Researcher: The target is DNA topoisomerase IV, or possibly one domain of it: MKKILIALFLLLSLNFYSQELTCEDFKIGTFLIKIDTEKEPYRITRYENYQVEFVKKNDNENIEFTNSVEWIDDCTYRLKYDEKKMSLNAFQKSINENNGVLVKMRKIKGKYLYFDSFIPVDGKIIKVSGKICKS

The starting nanobody, numbered sequentially like the target, is: QVQLAETGGGLVQPGGARTLSCAASESIERLIAMGWYRQAPGKPRELVAEITDTGRTKYGDSLKGRFTISRDNAANTVNLQMNNLAPEDTALYYCNAGRLAFLYTRDYWGQGTQVTVSS

Co-folded model of the target and the binder:
Amino acid sequence: MKKILIALFLLLSLNFYSQELTCEDFKIGTFLIKIDTEKEPYRITRYENYQVEFVKKNDNENIEFTNSVEWIDDCTYRLKYDEKKMSLNAFQKSINENNGVLVKMRKIKGKYLYFDSFIPVDGKIIKVSGKICKS
Amino acid sequence: QVQLAETGGGLVQPGGARTLSCAASESIERLIAMGWYRQAPGKPRELVAEITDTGRTKYGDSLKGRFTISRDNAANTVNLQMNNLAPEDTALYYCNAGRLAFLYTRDYWGQGTQVTVSS
């Protein structure tokens, strides 16, 4: 009796401590994104169907982008540049015309979500990977 | 950060030719696009030519086929061959590069090199 209750308590405790974040925890909120190939992280704010990015584009320019967010499944979404809220250059128009950027949430470890993104550029797909955490 | 250094500017006679060169501080294969813009006094900056990492090119409408952009991966440079130069080509010519980060490109600019075509 006592050994069974202790085992059940330990199992419940393990479930409580091992209650990990899910993809749902990264759908809405403010996050820091660190791209594997980039030195500096940056901030985004994500809503149900759009996100705003706050980017230092170069030493003399800080910009905001707005992207539409289309959820394909719980851990997969598509991003397009919001043509209603920004003027697109040729590169950005080409991405939208080629169905935007696909993002796959691959793994969550601790407070970090690790993702792969697939970006159509000049007739090929470039894979860009990184991690996201709540800010 | 990517640094870009332009060379090849200077004075040129009408009808002459000139090659501008842009050296990058990192491999140009890691830059999704590189190109040249120009700005004459009192005018907006305009695209001259752009070349992607796969070799696709784009030219500004005002150039009438006189300019050719190319990449030299061994020299880590992007070059602009300018032919049949006219006084209206007088401008400060800037090298530009775009590096894909994630949902944006980082744009890098050189300091510019002056091309002056005598009238």
């Amino acid at each position: 009796m006592k050994k069974i209750l202790i085992a059940l308590f330990l199992l419940l405790s393990l479930n409580f401590y091992s209650q990990e974040l899910t993809c749902e925890d990264f759908k809405i909120g403010t996050f820091l994104i660190k791209i594997d190939t980039e030195k500096e992280p940056y901030r985004i704010t994500r809503y149900e169907n759009y996100q705003v990015e706050f980017v230092k584009k170069n030493d003399n320019e800080n910009i905001e982008f707005t992207n539409s967010v289309e959820w394909i499944d719980d851990c997969t979404y598509r991003l397009k540049y919001d043509e209603k809220k920004m003027s697109l250059n040729a590169f950005q128009k080409s991405i939208n015309e080629n169905n935007g950027v696909l993002v796959k949430m691959r793994k969550i470890k601790g407070k970090y979500l690790y993702f792969d993104s697939f970006i159509p550029v000049d007739g090929k797909i470039i894979k860009v990977s990184g991690k996201i955490c709540k800010s | 950060q990517v640094q870009l250094a332009e060379t090849g500017g200077g004075l040129v006679q009408p009808g002459g030719a000139r090659t501008l060169s842009c050296a990058a501080s990192e491999s140009i294969e890691r830059l999704i696009a590189m190109g040249w813009y120009r700005q004459a006094p009192g005018k907006p900056r305009e695209l001259v030519a752009e070349i992607t990492d796969t070799g696709r090119t784009k030219y500004g409408d005002s150039l009438k086929g006189r300019f050719t952009i190319s990449r030299d991966n061994a020299a880590n440079t992007v070059n602009l061959q300018m032919n049949n130069l006219a006084p209206e080509d007088t401008a400060l010519y800037y090298c530009n590069a775009g590096r894909l980060a994630f949902l944006y490109t980082r744009d890098y600019w050189g300091q510019g090199t002056q091309v002056t075509v005598s009238s």

Every structure and outcome here is a computed prediction, with no binding measurements behind it.

In the binder's CDR3, Leu100 contacts the target's Phe91, Ile119 and Ile126, and Ala101 touches its Glu38. What comes of Leu100 to His with Ala101 to Val?

Modeller: The pair is predicted to destabilize the complex severely, and no reliable pose emerges. Polar histidine may suit those hydrophobic neighbours poorly, or valine may be too bulky. The starting design remains the template.

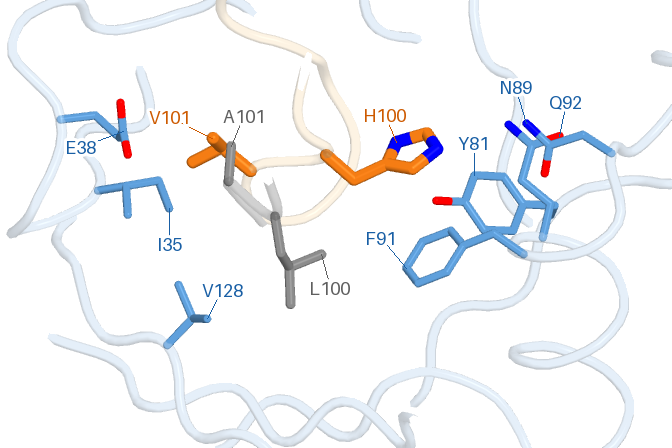
Leu100 to His and Ala101 to Val near the target's Glu38 and Phe91, with old side chains gray, new ones orange and target residues blue. Throughout, dashed lines are the polar contacts of just the one model drawn; the text follows the consensus of the predictions, so the two can differ.

Researcher: How about Ile32 to Glu, Thr54 to Asp, Arg56 to Lys and Tyr104 to Phe? CDR1's Ile32 meets the target's Phe91, CDR2's Thr54 and Arg56 respectively hydrogen-bond and salt-bridge to its Asp122, and CDR3's Tyr104 rests on its Val55 and Phe65.

Modeller: Predicted binding is greatly reduced, with no dependable placement. Asp54 could repel the target's Asp122, though no mutation is isolated.

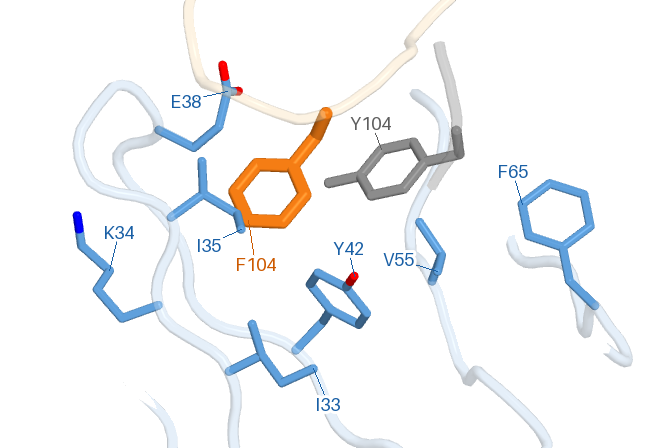
Tyr104 to Phe, overlaid on the template's pose, near the target's Tyr42, Val55 and Phe65.

Researcher: And Ile32 to Tyr, Leu103 to Phe and Tyr104 to Val? Leu103 lies against the target's Glu53, Leu79 and Val101, and its backbone hydrogen-bonds to the target's Tyr81.

Modeller: This variant is expected to reduce affinity, and its pose is uncertain. Phenylalanine may crowd the leucine's site, while valine may fall short of the surface Tyr104 covers.

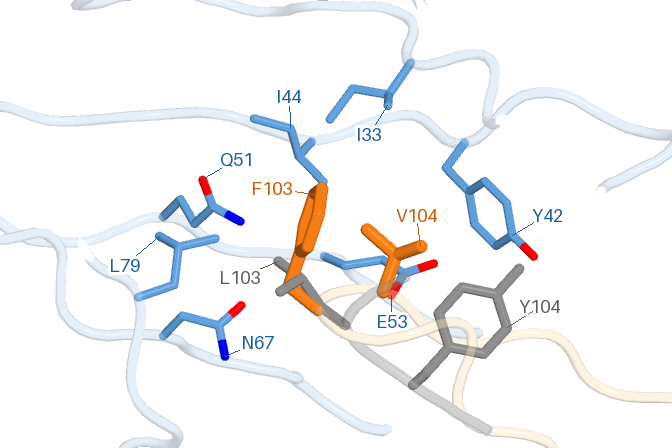
Leu103 to Phe and Tyr104 to Val near the target's Glu53, Asn67 and Leu79.

Researcher: Take Thr54 to Asp, Leu100 to Tyr, Leu103 to Arg and Arg106 to Asn. Arg106, in CDR3, forms a salt bridge with the target's Glu38 and hydrogen bonds with its Lys56 and Lys57 backbone.

Modeller: These are predicted to be very harmful, leaving no trustworthy pose. Asparagine cannot keep that salt bridge, and arginine at 103 brings charge to a largely hydrophobic site. Either could contribute.

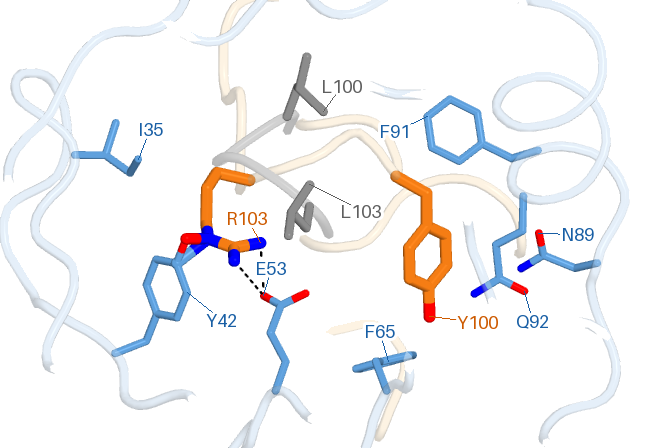
Leu103 to Arg and Leu100 to Tyr near the target's Tyr42, Glu53 and Phe91.

Researcher: What about Arg56 to Leu, Leu103 to Glu and Tyr104 to Leu, replacing the bridge to the target's Asp122 and the side chains on its Leu79 and Val55?

Modeller: They are predicted to diminish binding, and the nanobody shifts. Leu56 touches the target's Asp122 without a salt bridge. Glu103 pairs with the target's Arg46 and hydrogen-bonds to its Gln51 and Tyr77, while Leu104 moves onto its Leu79 and Tyr81. The binder's Leu100 leaves the target's Phe91. The new bonds apparently fail to repay what is lost.

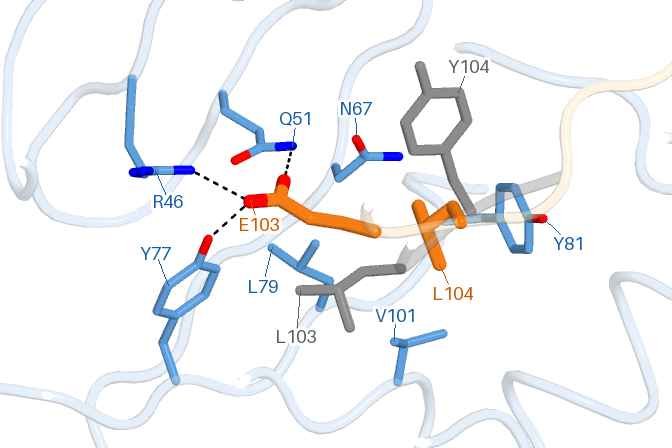
Leu103 to Glu and Tyr104 to Leu near the target's Arg46, Tyr77 and Leu79, with the old binder overlaid on the new pose.

Researcher: Suppose Tyr104 to Phe comes with Thr105 to Tyr. The tyrosine covers the target's Val55 and Phe65, and the threonine touches its Phe91.

Modeller: A large drop in affinity is expected, without a credible pose. Position 104 loses only a hydroxyl, so I suspect the added bulk at 105.

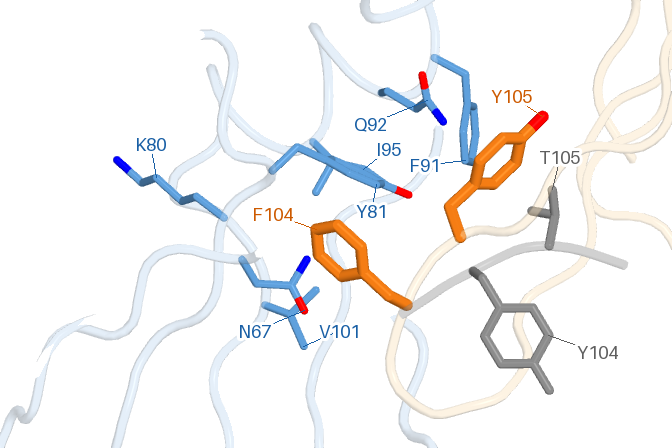
Tyr104 to Phe and Thr105 to Tyr near the target's Tyr81 and Phe91.

Researcher: CDR3's Phe102 sits among the target's Ile35, Phe115, Ser117 and Val128, with Leu103 on its Leu79 and Val101. How do Phe102 to Leu and Leu103 to Val fare?

Modeller: They are predicted to destabilize the complex badly, and no placement is convincing. Both stay hydrophobic but shrink, which suggests that shape matters against these target strands.

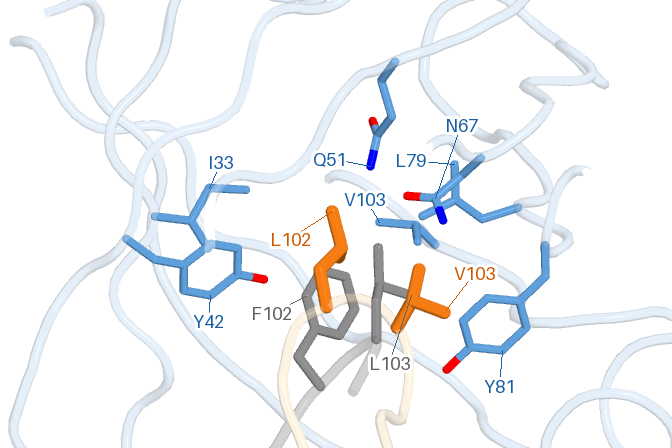
Phe102 to Leu and Leu103 to Val near the target's Ile33, Tyr42 and Leu79.

Researcher: What if Phe102 to Leu and Leu103 to Val are joined by Arg56 to His and Thr105 to Asp, at the contacts with the target's Asp122 and Phe91?

Modeller: Predicted binding is again far below the template's, with the pose unresolved. The first pair fares badly already, so this says little about the additions.

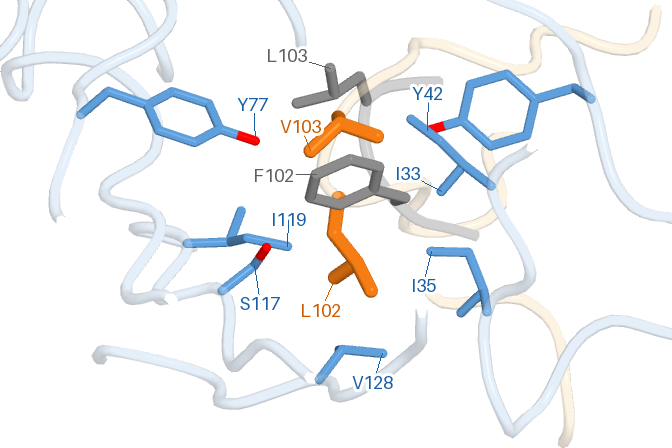
Phe102 to Leu and Leu103 to Val near the target's Ile35, Ser117 and Val128.

Researcher: Consider Leu100 to Val, Phe102 to His and Tyr104 to Phe, at the CDR3 positions facing the target's Phe91, Ile35 and Val55, respectively.

Modeller: The combination is predicted to boost binding and becomes the template. Val100 keeps the target's Phe91 and Ile119. His102 stays against its Ile35 and Val128 and adds hydrogen bonds to its Tyr42 and Ser117, while Phe104 rests on its Tyr42 and Val55. Histidine plausibly helps by offering a flat ring that also bonds to hydroxyls, but credit is shared. Phe104 is evidently acceptable here, hinting that its earlier companions caused those losses.

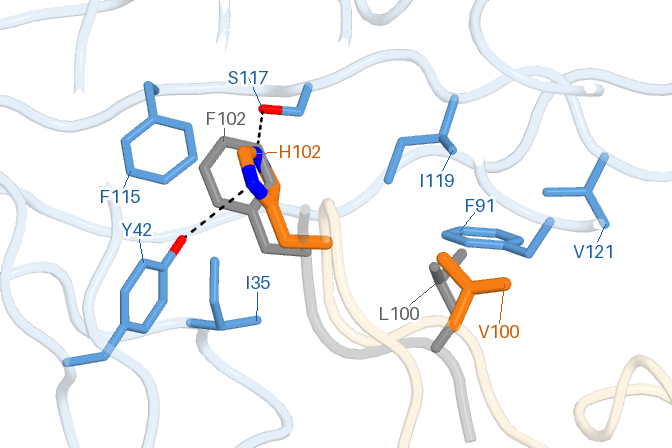
Phe102 to His and Leu100 to Val near the target's Tyr42, Phe91 and Ser117.

Researcher: From there, what about Arg56 to Ile, Val100 to Thr, Leu103 to Phe and Phe104 to Arg? Their target partners include Asp122, Phe91, Leu79 and Val55, respectively.

Modeller: Expected affinity falls steeply, and the binder cannot be placed with confidence. Losing a salt bridge while making hydrophobic contacts polar may explain it.

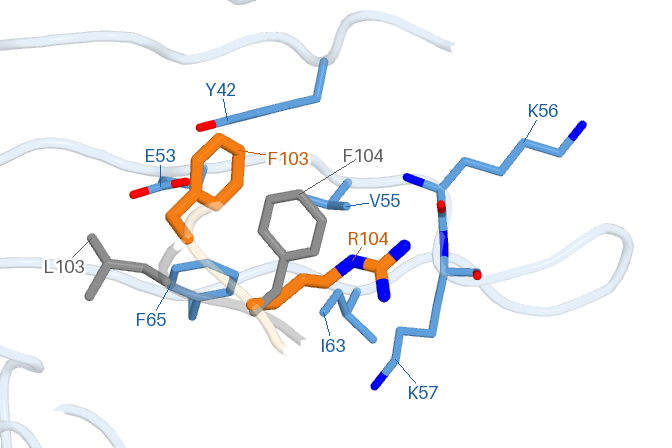
Leu103 to Phe and Phe104 to Arg, overlaid on the template's pose, near the target's Tyr42, Val55 and Phe65.

Researcher: And Ile32 to Leu, Asp53 to Asn, Arg99 to Ser and Ala101 to Gly? Ile32 now touches the target's Val121, and CDR2's Asp53 bridges to its Lys124 while lying near its Asp122. Arg99 grazes the target's Thr37, and Ala101 meets its Glu38.

Modeller: This set is predicted to be highly harmful, with no firm pose. Glycine might loosen CDR3, but the contacts offer no clear explanation.

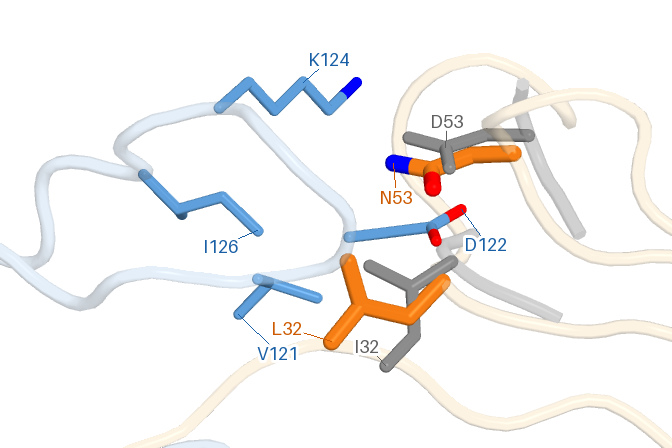
Ile32 to Leu and Asp53 to Asn, overlaid on the template's pose, near the target's Val121, Asp122 and Lys124.

Researcher: What happens with Arg99 to Asn, His102 to Ser, Phe104 to Asn and Arg106 to Asn? The old residues reach the target's Thr37, Ser117, Val55 and Glu38, respectively.

Modeller: They are predicted to diminish binding sharply, and no pose is reliable. Small polar side chains probably cannot replace the rings' packing or Arg106's charge.

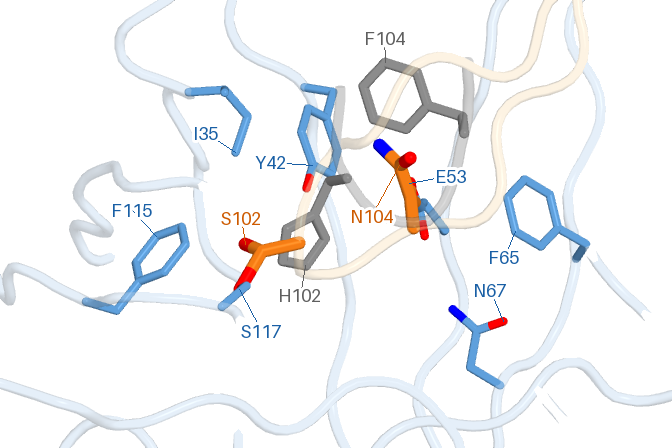
His102 to Ser and Phe104 to Asn near the target's Ile35, Tyr42 and Phe65.

Researcher: How about Ile32 to Arg, Arg99 to Tyr and Leu103 to Lys? Ile32 and Arg99 adjoin the target's Val121 and Thr37, and Leu103 nestles among its Phe65, Leu79, Tyr81 and Val101.

Modeller: Predicted binding is much reduced, and the placement is doubtful. Burying lysine's charge among those residues is one plausible cost.

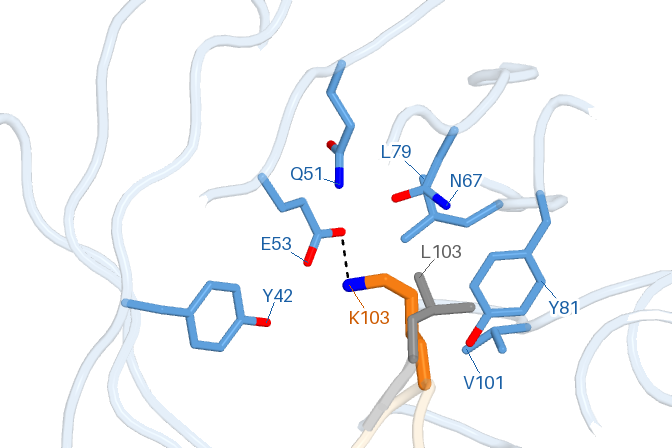
Leu103 to Lys near the target's Leu79, Tyr81 and Val101.

Researcher: Take Asp53 to Ser with Gly98 to Lys. Asp53 lies by the target's Lys124 and Asp122, while CDR3's Gly98 has no lasting target contact.

Modeller: The pair is expected to enhance affinity, so it enters the template. Ser53 only brushes those residues, and Lys98 makes no persistent contact. Phe104 gains the target's Glu38, though His102 loses its bond to the target's Tyr42. Relieving repulsion with the target's Asp122 may outweigh the lost salt bridge. Yet the variant with Asn53 also removes that charge and fares poorly, so Ser53 cannot be credited alone.

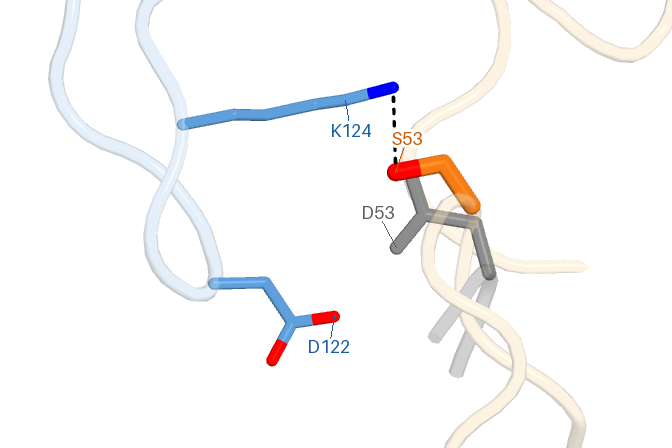
Asp53 to Ser beside the target's Asp122 and Lys124.

Researcher: What of Ser53 to Arg, Thr105 to Trp and Arg106 to Asp? The serine skims the target's Asp122 and Lys124, the threonine meets its Phe91, and the arginine pairs with its Glu38.

Modeller: They are predicted to destabilize the complex greatly. Arg53 reaches the target's Ile126 and Trp105 keeps its Phe91, but Asp106 puts a like charge beside its Glu38. The binder's Thr52, Thr54 and Arg56 also lose their bonds to the target's Asp122. Disrupting both acidic anchors probably explains the loss.

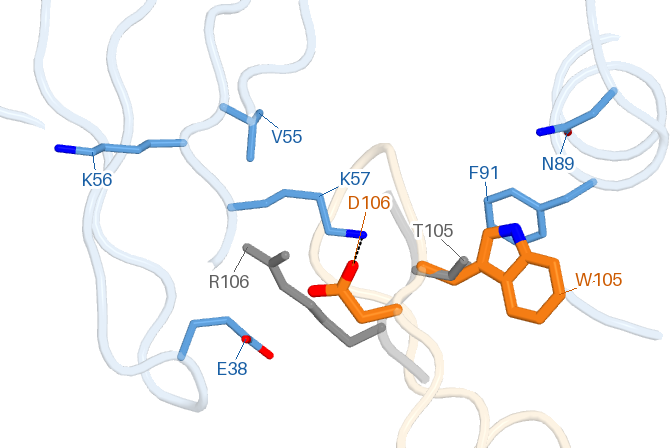
Arg106 to Asp and Thr105 to Trp near the target's Glu38 and Phe91.

Researcher: And Thr52 to Val, Arg99 to Pro and Arg106 to His? Thr52 hydrogen-bonds to the target's Asp122, Arg99 now bonds to its Thr37 backbone, and Arg106 bridges to its Glu38.

Modeller: This is expected to reduce affinity drastically, and the pose moves. Val52, lacking a hydroxyl, only grazes the target's Val121 and Asp122, and Pro99 brushes its Glu38. His106 turns to the target's Val55 and Phe65, while Val100 leaves its Phe91. The lost polar bonds may be what holds the loops in register.

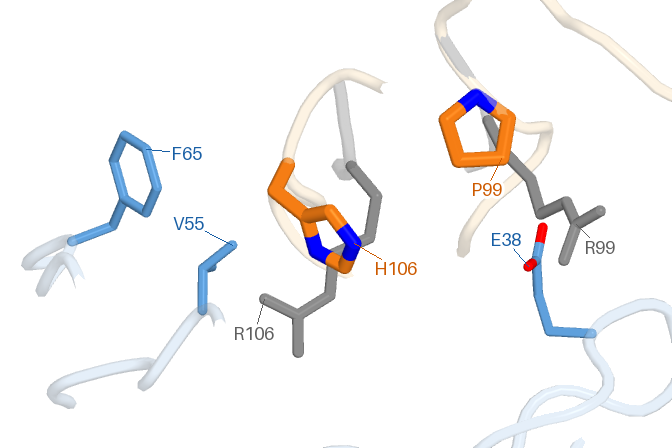
Arg106 to His and Arg99 to Pro near the target's Glu38, Val55 and Phe65, with the old binder overlaid on the new pose.

Researcher: Consider Glu29 to Ser, Leu31 to Phe, Ile32 to Ser and Thr105 to Val. In CDR1, Glu29 skims the target's Lys124, Leu31 has no lasting contact, and Ile32 touches the target's Val121. Thr105 rests on its Phe91.

Modeller: Predicted binding is improved, and these mutations are kept. Ser29 and Phe31 make no stable target contact, and Ser32 only grazes the target's Val121, which Val100 now reaches. Arg99 loses its backbone hydrogen bond. Val105 stays on the target's Phe91, where swapping a hydroxyl for a methyl plausibly suits the ring without adding bulk, though CDR1 may contribute too.

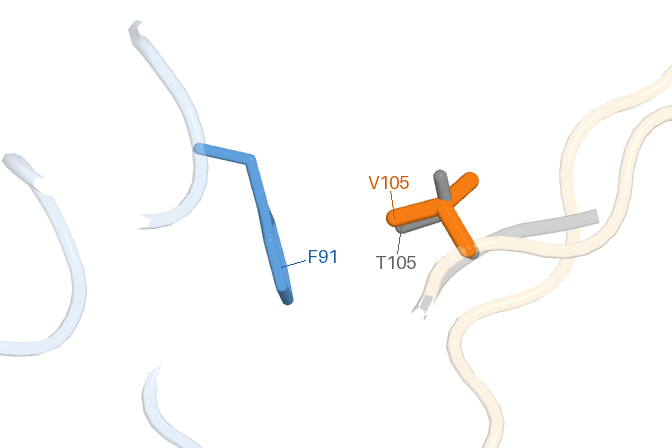
Thr105 to Val beside the target's Phe91.

Researcher: Which design comes out best overall?

Modeller: That variant, whose interface is confidently modelled and whose predicted binding is far better than the start's: QVQLAETGGGLVQPGGARTLSCAASESISRFSAMGWYRQAPGKPRELVAEITSTGRTKYGDSLKGRFTISRDNAANTVNLQMNNLAPEDTALYYCNAKRVAHLFVRDYWGQGTQVTVSS

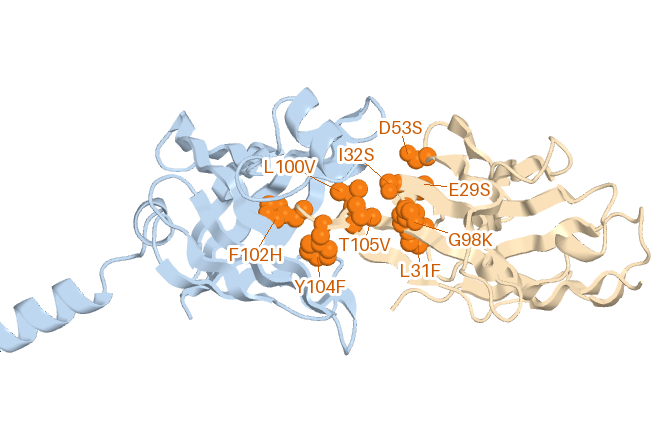
The final complex, with the target pale blue, the binder pale orange and side chains that differ from the start as orange spheres.

Researcher: What does this target want from a binder?

Modeller: The predictions favor a closely fitted, mostly hydrophobic CDR3 between polar anchors. Compact Val100 and Val105 meet the target's Phe91, Leu103 fits against its Leu79, Tyr81 and Val101, and aromatic Phe104 covers its Tyr42, Val55 and Phe65. Position 102 suits a ring, with histidine also bonding to the target's Ser117.

For the anchors, they favor the hydroxyls of Thr52 and Thr54 and the charge of Arg56 at the target's Asp122, and Ala101 and Arg106 at its Glu38. They disfavor acids beside those target residues, charge at 103, large rings at 105 and loss of the ring at 102 or 104. Since mutations always come in groups, each single preference remains an inference.